# Exploring side-chain swaps in a minibinder for CopC

The target is copper resistance protein CopC from a Betaproteobacteria bacterium.

Target sequence: MDDALRTVFVAGALIAGDAGAADGEFRFSIAAGKFDEHCVKLEAGRAMAYRFDASAPVDFNVHHHRGKDVVYPVKREATRRLAATFRAKATDDYCLMWENKGAATVTVEGRVDRR

Starting binder sequence: SSAAYHYYDEFRYYVERRRSMTRSQKRRLLERFRRFFADLGIDADEFFREFERASDAEVDALLERLERAVEAAA

Predicted complex (target, then binder):
């Protein structure tokens, strides 16, 4: 889908309103002991293709919330880069999360494209 | 009613992890939850300022206030 990237080119990380379906590029600077995340909405049966590169190893997950439970379909430890496709079983907001458990600031860059 | 409780439960997840969030992530969290606060009649920007500076005791009071608003809307 050639026009799936239309929202990637918007400057500024903060998009007013409900931007839970934003495709595009992301870049985070994550201090030691911190985490950051990028969330997109997926309808049941739909997928997102994602990739990222980190300047040092991070713990990564894809998660979504079901009541008080947090569901983690994807978890990776000590990972610098990953490229994968995730298919949602339920309509929800799905969050890509990076945790910096190291001692120095880590930069994470990547993109998400919903299919 | 269950939608409001869903968002309330999700917000609590981030509150529990607030010390590990970047400032940028806290602002994006506010934007994700802006409609939720508006539907409850809560000024989102004011709530975010309180959330950013809150002590542990003040966080408990903020969550209690939020839960009461969710209950009233149910």
């Amino acid at each position: 889908m050639d026009d799936a990237l239309r929202t990637v080119f918007v400057a500024g990380a903060l998009i007013a309103g409900d931007a839970g379906a934003a495709d595009g590029e992301f870049r985070f600077s994550i201090a030691a002991g911190k985490f950051d995340e990028h969330c997109v909405k997926l309808e049941a049966g739909r997928a997102m293709a994602y990739r990222f590169d980190a300047s040092a190893p991070v713990d990564f997950n894809v998660h979504h919330h079901r009541g008080k439970d947090v569901v983690y379909p994807v978890k990776r430890e000590a990972t610098r880069r990953l490229a994968a496709t995730f298919r949602a079983k339920a309509t929800d907001d799905y969050c890509l999360m990076w945790e910096n458990k190291g001692a120095a600031t880590v930069t994470v860059e990547g993109r998400v494209d919903r299919r | 009613s269950s939608a409001a409780y869903h968002y309330y439960d999700e917000f609590r997840y981030y509150v529990e992890r607030r010390r590990s969030m970047t400032r940028s992530q806290k602002r994006r969290l506010l934007e994700r939850f802006r409609r939720f606060f508006a539907d409850l009649g809560i000024d989102a920007d004011e709530f975010f300022r309180e959330f950013e500076r809150a002590s542990d005791a003040e966080v408990d009071a903020l969550l209690e206030r939020l839960e009461r608003a969710v209950e009233a809307a149910a």

All structures here, and every gain or loss in binding, are computed predictions that no measurement has confirmed.

## Asp9 to Tyr and Tyr13 to Trp

Swapping Asp9 to Tyr and Tyr13 to Trp in the binder's first helix is favored by the calculation. Tyr9 still rests on the target's Gly67–Lys68 loop but loses the salt bridge to Lys68. Trp13 gives up a hydrogen bond to the target's Tyr72, keeps touching His65, Val70 and Met97, and also reaches His63. Broader ring packing may outweigh the lost polar bonds, though neither swap can be credited alone. This candidate becomes the running best.

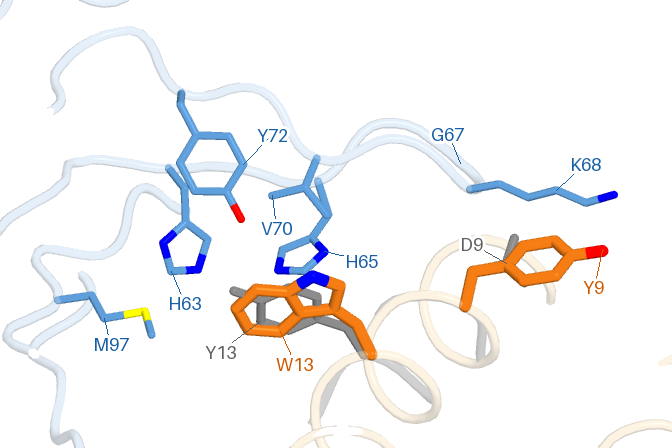
Asp9 to Tyr and Tyr13 to Trp, with old side chains gray, new ones orange and target residues, including His63, His65, Lys68 and Met97, blue. In every panel, a dashed line is a polar contact in that particular model; the text follows the consensus of the predictions, so the two can differ.

## Tyr9 to Gln

The calculation is indifferent to Tyr9 to Gln in helix 1. Glutamine lies against the target's Gly67 and Lys68 just as tyrosine does, suggesting that this loop needs no aromatic partner. The running best keeps Tyr9.

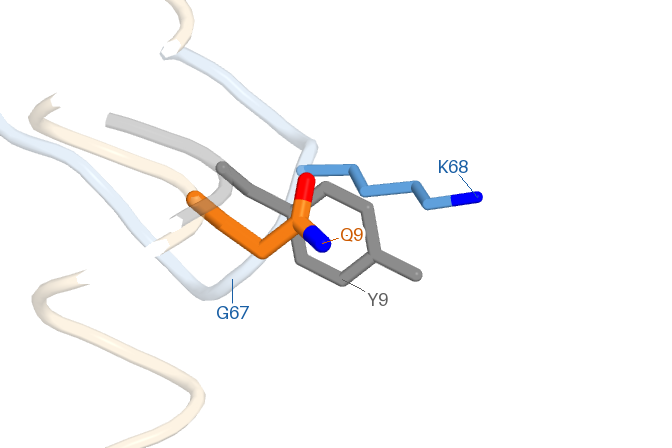
Tyr9 to Gln beside the target's Gly67 and Lys68.

## Tyr14 to Gly

Tyr14 to Gly, also in helix 1, is strongly disfavored. The tyrosine touches the target's Phe35 and Glu37 and hydrogen-bonds to Glu37; without it, no reliable bound arrangement is predicted. Glycine offers neither packing nor a side-chain donor, and it may also weaken the helix. Tyr14 stays.

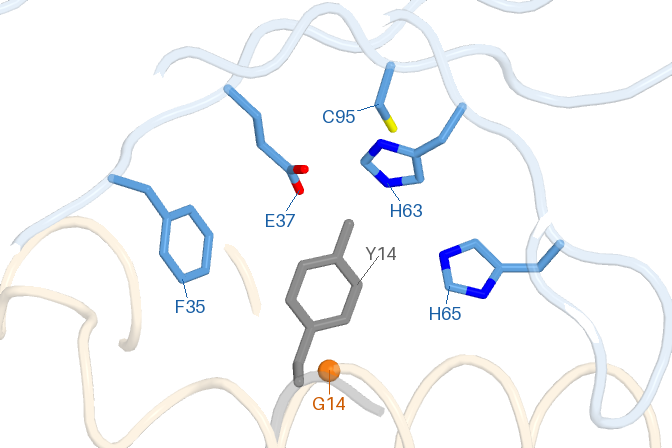
Tyr14 to Gly near the target's Phe35 and Glu37.

## Tyr9 to Met and Glu10 to Arg

The calculation disfavors the helix 1 pair Tyr9 to Met and Glu10 to Arg. Met9 preserves the contacts with the target's Gly67 and Lys68. Arg10 stays against the target's His65, adding salt bridges to Asp92 and Asp93 and a hydrogen bond to the Asp93 backbone. These apparent gains do not explain the result, although exposed salt bridges often barely repay the cost of displacing water. Both swaps are dropped.

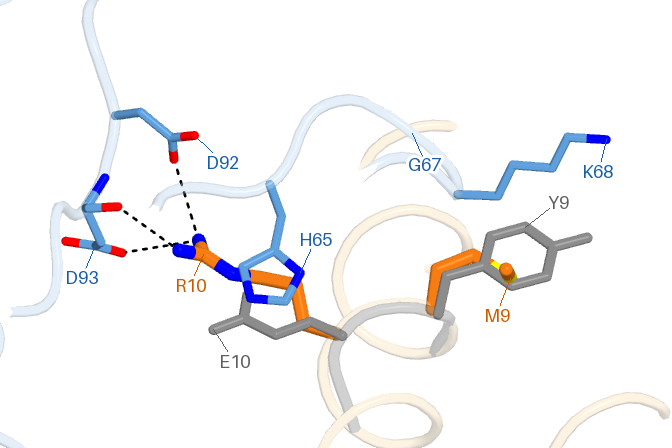
Tyr9 to Met and Glu10 to Arg with the target's His65, Lys68, Asp92 and Asp93.

## Met21 to Asp and Gln25 to Tyr

Met21 to Asp, in the loop after helix 1, together with Gln25 to Tyr in helix 2, is strongly disfavored. Both original residues touch the target's Phe35, and Gln25 also meets Asp36. The candidate cannot be placed on the target with confidence. A charge beside the Phe35 ring could be responsible, as could crowding by tyrosine. The running best stands.

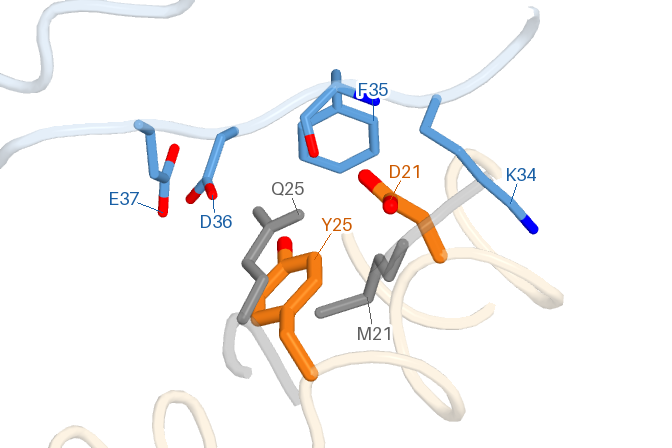
Met21 to Asp and Gln25 to Tyr near the target's Phe35 and Asp36.

## Tyr14 to Met and Gln25 to Glu

Combining Tyr14 to Met with Gln25 to Glu is also heavily disfavored, and the predicted docking is uncertain. Methionine cannot replace tyrosine's hydrogen bond to the target's Glu37, while glutamate brings negative charge toward the target's acidic Asp36 and Glu37. Either could hurt, and neither is kept.

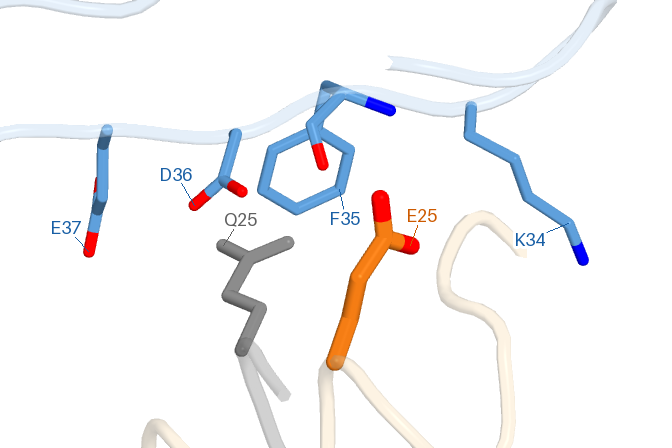
Gln25 to Glu near the target's Asp36 and Glu37.

## Tyr14 to His

Tyr14 to His is neither favored nor disfavored. Histidine loses contact with the target's Phe35 but still touches and hydrogen-bonds to Glu37, so a smaller ring with a donor seems sufficient. The binder's Glu10 also ends up near the like-charged target residue Asp93. The running best retains tyrosine.

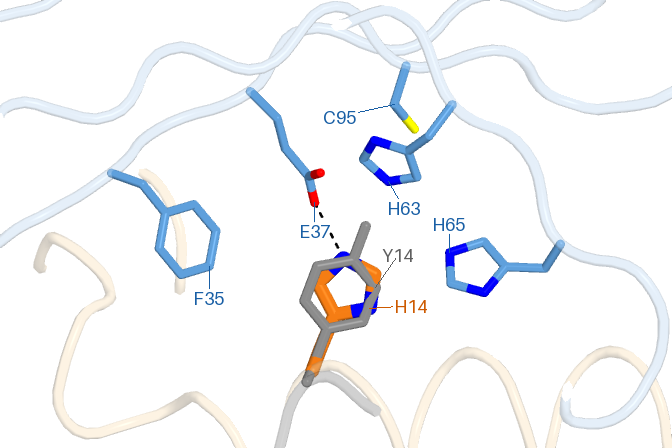
Tyr14 to His with the target's Phe35 and Glu37.

## Tyr9 to Asp and Arg32 to Trp

Returning Tyr9 to Asp while swapping Arg32 to Trp in helix 2 is strongly disfavored. Asp9 touches the target's Lys68 but not Gly67. Arg32 forms a salt bridge with the target's Glu37 and rests on Cys39, whereas tryptophan only grazes Cys39, and the binder shifts. Losing that charge pair is a plausible cause, though not an isolated one. The candidate is set aside.

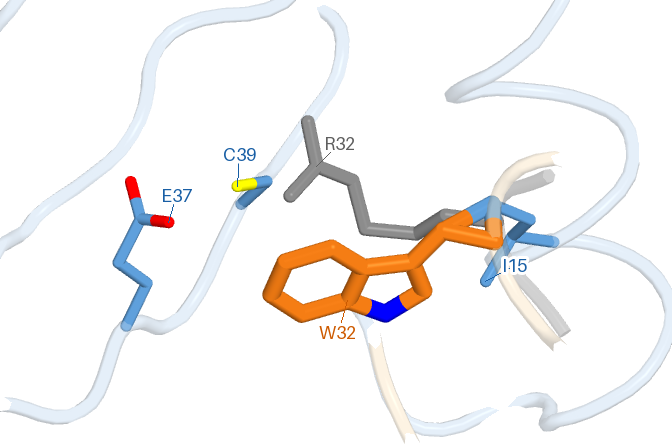
Arg32 to Trp near the target's Glu37 and Cys39.

## Gln25 to Glu and Arg32 to Lys

The calculation strongly disfavors Gln25 to Glu with Arg32 to Lys, both in helix 2, and finds no dependable binding geometry. Lysine keeps the charge but may not bridge to the target's Glu37 as well as arginine does. Glu25 again suggests repulsion from the target's Asp36. Neither swap is carried forward.

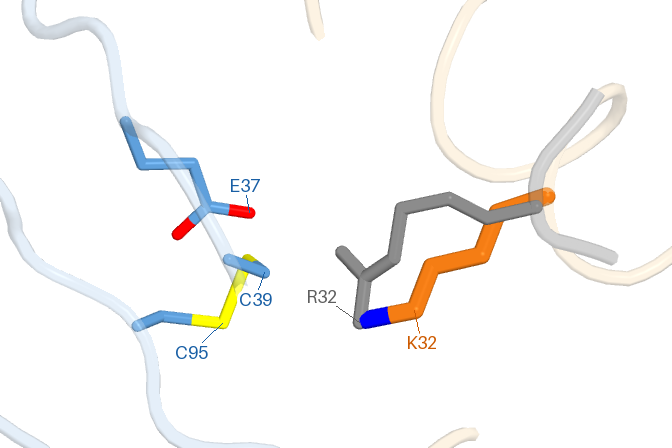
Arg32 to Lys near the target's Glu37 and Cys39.

## Gln25 to Ala

Gln25 to Ala, on its own, is favored by the calculation. Alanine loses contact with the target's Phe35 but stays against Asp36. Elsewhere, the binder's Thr22 gains a backbone-to-backbone hydrogen bond with the target's Phe35, and the binder's Tyr14 gains a hydrogen bond to the target's His63. A small, helix-friendly residue may let the surfaces settle closer. This candidate becomes the running best.

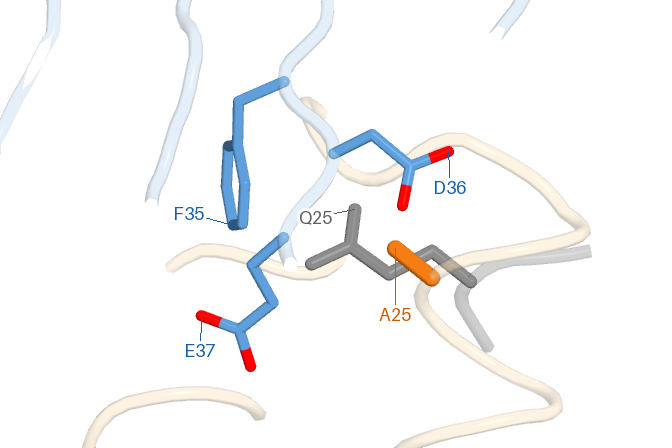
Gln25 to Ala beside the target's Phe35, Asp36 and Glu37.

## Tyr9 to Gln and Ala73 to Leu

Tyr9 to Gln, paired with Ala73 to Leu in helix 4, is favored. Gln9 keeps the contacts with the target's Gly67 and Lys68, position 73 has no lasting target contact before or after, and the binder's Trp13 loses touch with the target's His63. The contacts do not explain the gain. Gln9 alone was neutral earlier, but in a different background, so the credit remains uncertain. Both swaps join the running best.

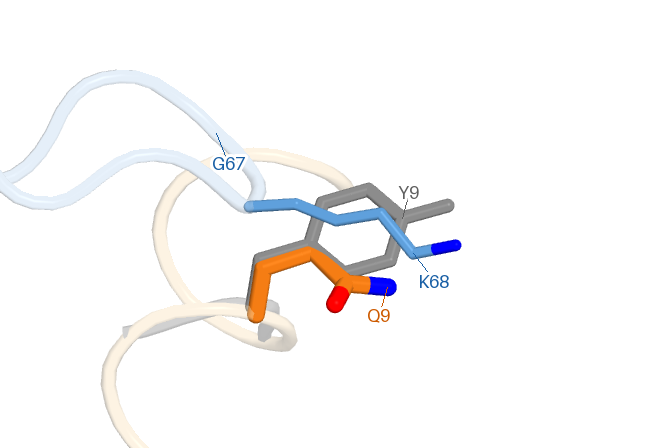
Tyr9 to Gln against the target's Gly67 and Lys68.

## Tyr14 to His, with Ala25 in place

Tyr14 to His again leaves the calculation about even. Histidine keeps the hydrogen bond to the target's Glu37 but loses the packing there and the bond to His63. The binder's Tyr5 now reaches the target's Gly67, while the binder's Trp13 leaves the target's Met97. These changes may roughly cancel, and Tyr14 stays.

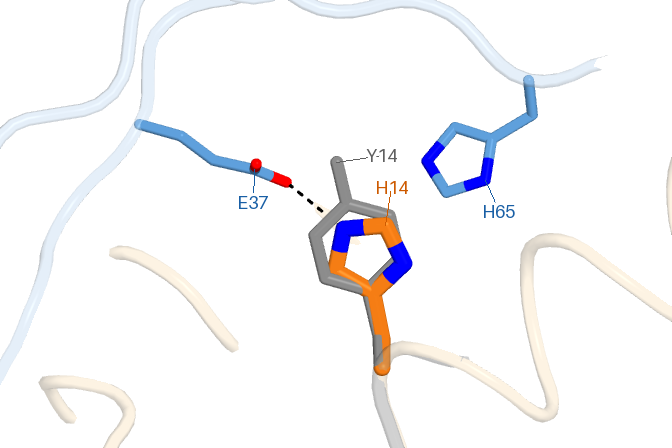
Tyr14 to His with the target's Glu37 and His65.

## Ala25 to Lys and Arg28 to His

The helix 2 swaps Ala25 to Lys and Arg28 to His are strongly disfavored. Lys25 gains a salt bridge to the target's Glu37, but His28 keeps none of arginine's links to the target: packing on Phe28, a salt bridge to Asp36 and a hydrogen bond to the Glu37 backbone. The binder shifts, and its Thr22 and Ser24 lose contacts with the target's Asp36. One new charge pair apparently cannot replace this network. The running best is unchanged.

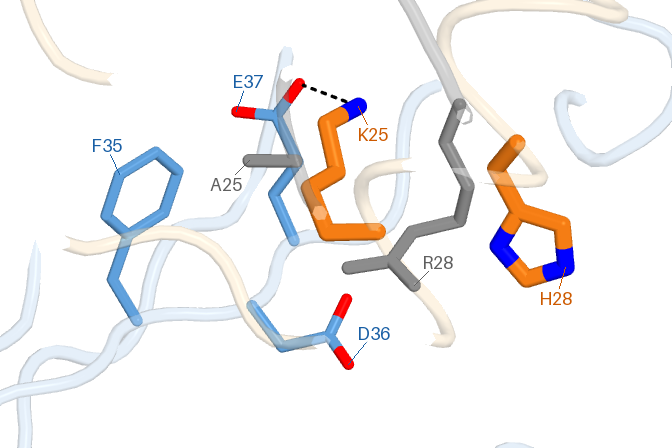
Ala25 to Lys and Arg28 to His near the target's Asp36 and Glu37.

## Glu10 to Ala and Ala25 to Thr

The calculation disfavors Glu10 to Ala with Ala25 to Thr. Ala10 still touches the target's His65, Thr25 hydrogen-bonds to the target's Asp36, and the binder's His6 gains a bond to the target's Asp92. The contacts give no clear reason for the decline, though branched threonine generally suits helices less well than alanine. Both swaps are discarded.

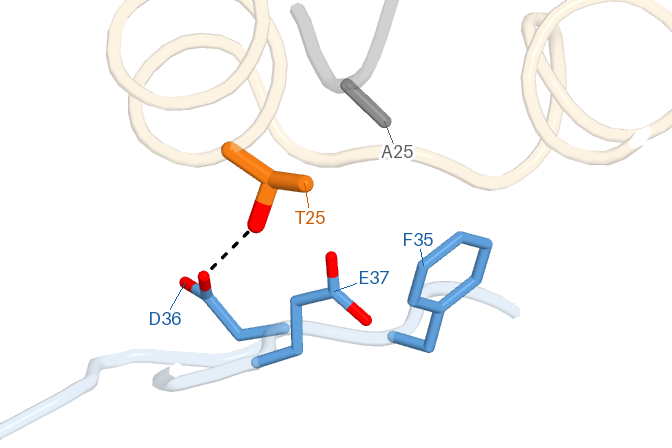
Ala25 to Thr beside the target's Asp36.

## Arg17 to Met and Ala25 to Ser

Arg17 to Met in helix 1, combined with Ala25 to Ser, is disfavored. The new residues keep their respective contacts with the target's Phe35 and Asp36. However, the binder's Tyr14 loses its bond to the target's His63, and the binder's Trp13 trades the target's Met97 for His63. This rearrangement may be costly, but it cannot be traced to either swap. The running best holds.

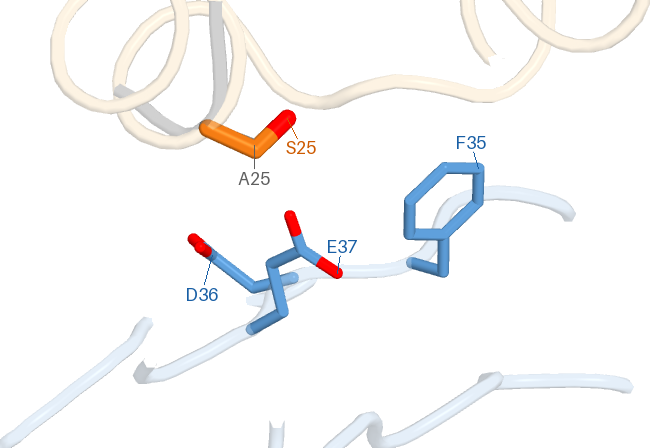
Ala25 to Ser near the target's Phe35 and Asp36.

## Gln9 to Met and Arg28 to Gln

Gln9 to Met with Arg28 to Gln is neutral in the calculation. Met9 covers the same target loop. Gln28 loses the target's Phe28 and the Asp36 salt bridge but keeps the hydrogen bond to the Glu37 backbone, while the binder's Tyr14 regains contact with the target's Phe35. Since His28 lacked that backbone bond, it may matter more than the charge. Neither swap is adopted.

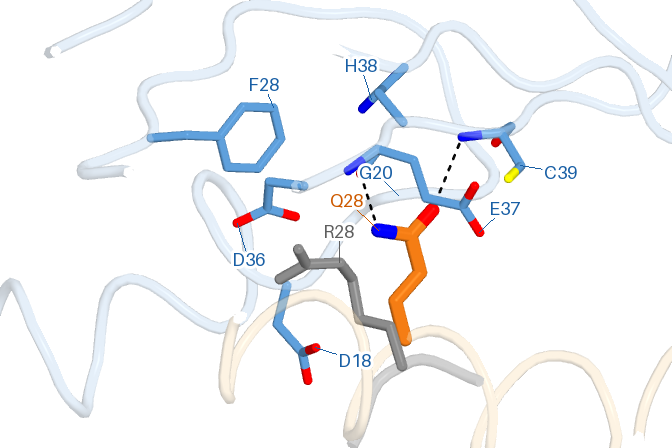
Arg28 to Gln with the target's Phe28, Asp36 and Glu37.

## Glu10 to Gln and Tyr14 to Lys

Glu10 to Gln plus Tyr14 to Lys is disfavored by the calculation. Gln10 remains against the target's His65. Lys14 touches the target's Glu37, forms a salt bridge with it and hydrogen-bonds to His63. The contacts look sound, so any explanation is tentative: a flexible chain may fill this site less well than a ring. The candidate is dropped.

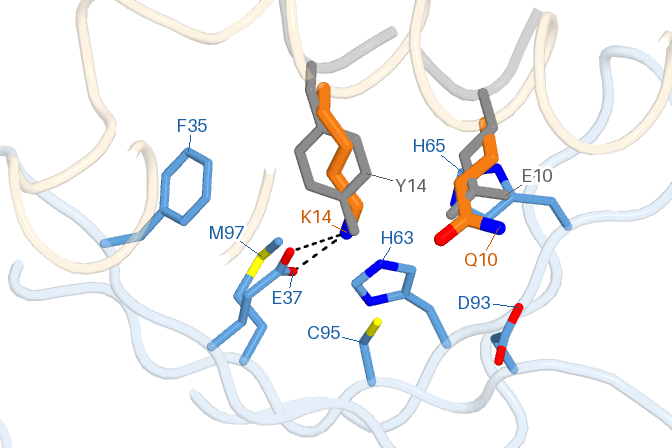
Glu10 to Gln and Tyr14 to Lys with the target's Glu37, His63 and His65.

## Glu10 to Gln and Arg53 to Ala

The calculation shows no preference when Glu10 to Gln accompanies Arg53 to Ala in helix 3. Gln10 still meets the target's His65, and position 53 makes no steady target contact, though the binder's Trp13 slips off the target's Met97. Gln10 appears tolerated, which points toward Lys14 as the previous candidate's liability. The running best remains.

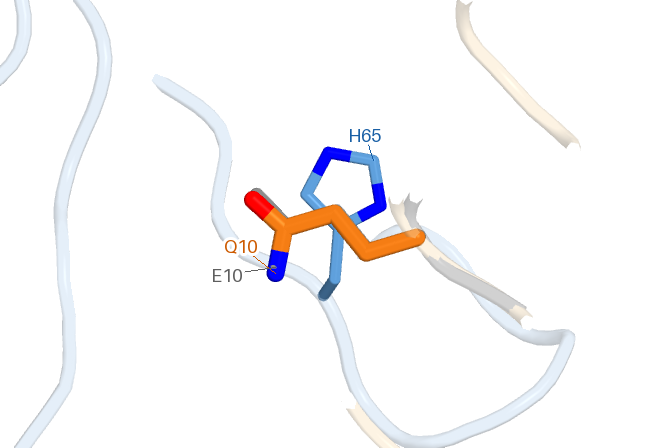
Glu10 to Gln beside the target's His65.

## Trp13 to Glu and Ser20 to Lys

Trp13 to Glu with Ser20 to Lys, both in helix 1, is disfavored. Lys20 preserves the packing and backbone hydrogen bond with the target's Phe35. Glu13 touches the target's His65 and Val70 but not Met97, and the binder's Gln9 and Tyr14 lose their links to the target's Gly67 and His63, respectively. A smaller, charged side chain probably suits this partly hydrophobic patch poorly, although the swap is not isolated. Neither is kept.

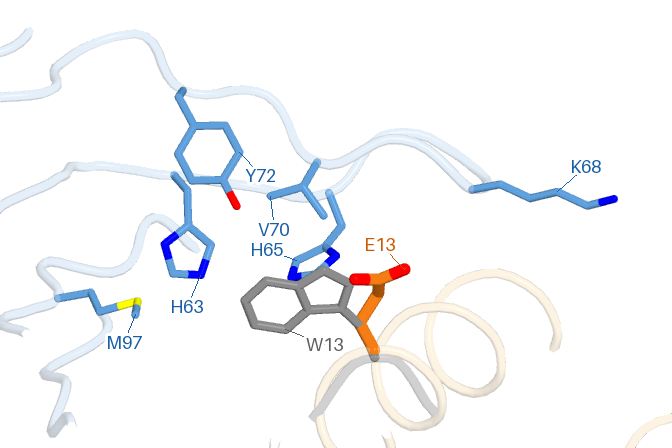
Trp13 to Glu with the target's His65, Val70 and Met97.

## The resulting design

The best design overall carries Asp9 to Gln, Tyr13 to Trp, Gln25 to Ala and Ala73 to Leu. The calculation strongly favors it over the start and models its interface with confidence.

Final binder sequence: SSAAYHYYQEFRWYVERRRSMTRSAKRRLLERFRRFFADLGIDADEFFREFERASDAEVDALLERLERAVEALA

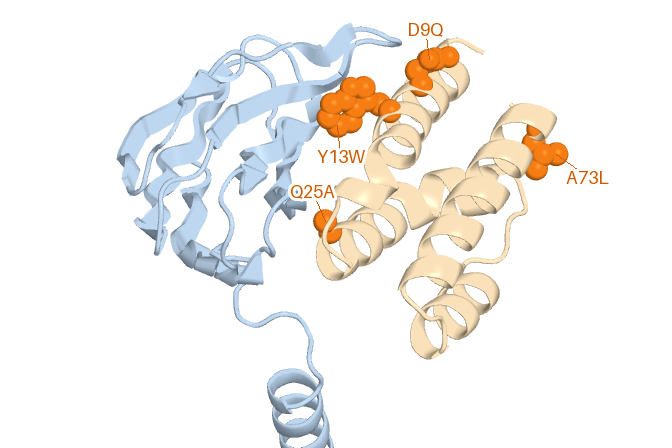
The final complex, with the target pale blue, the binder pale orange and side chains that differ from the start as orange spheres.

## What the predictions favor against CopC

The predicted interface centers on the target's strand from Lys34 to Glu37 and the neighboring patch of His65, Val70 and Met97. On that patch, the predictions favor a large aromatic residue, Trp, at binder position 13. Position 14 does best with a ring that can hydrogen-bond to the target's Glu37, either Tyr or His. The binder's Ser20 and Thr22 pair with the target's Phe35 through their backbones, while the binder's Arg17 and Met21 lie against that residue.

In helix 2, the predictions favor small Ala at position 25. Position 28 appears to need a long donor that reaches the target's Glu37 backbone, such as Arg or Gln, and Arg32 is worth keeping for its salt bridge to that residue. Binder positions 9 and 10 are more permissive: Gln, Tyr or Met can serve at 9, and Glu or Gln at 10.

The clearest thing to avoid is stripping away the side chain at 14. Evidence from paired swaps also argues against bulk, charge or a hydroxyl at 25, acidic residues at 13 or 21, and replacing Arg32. An extra salt bridge is not enough to justify a swap, since several candidates gain one and are still disfavored.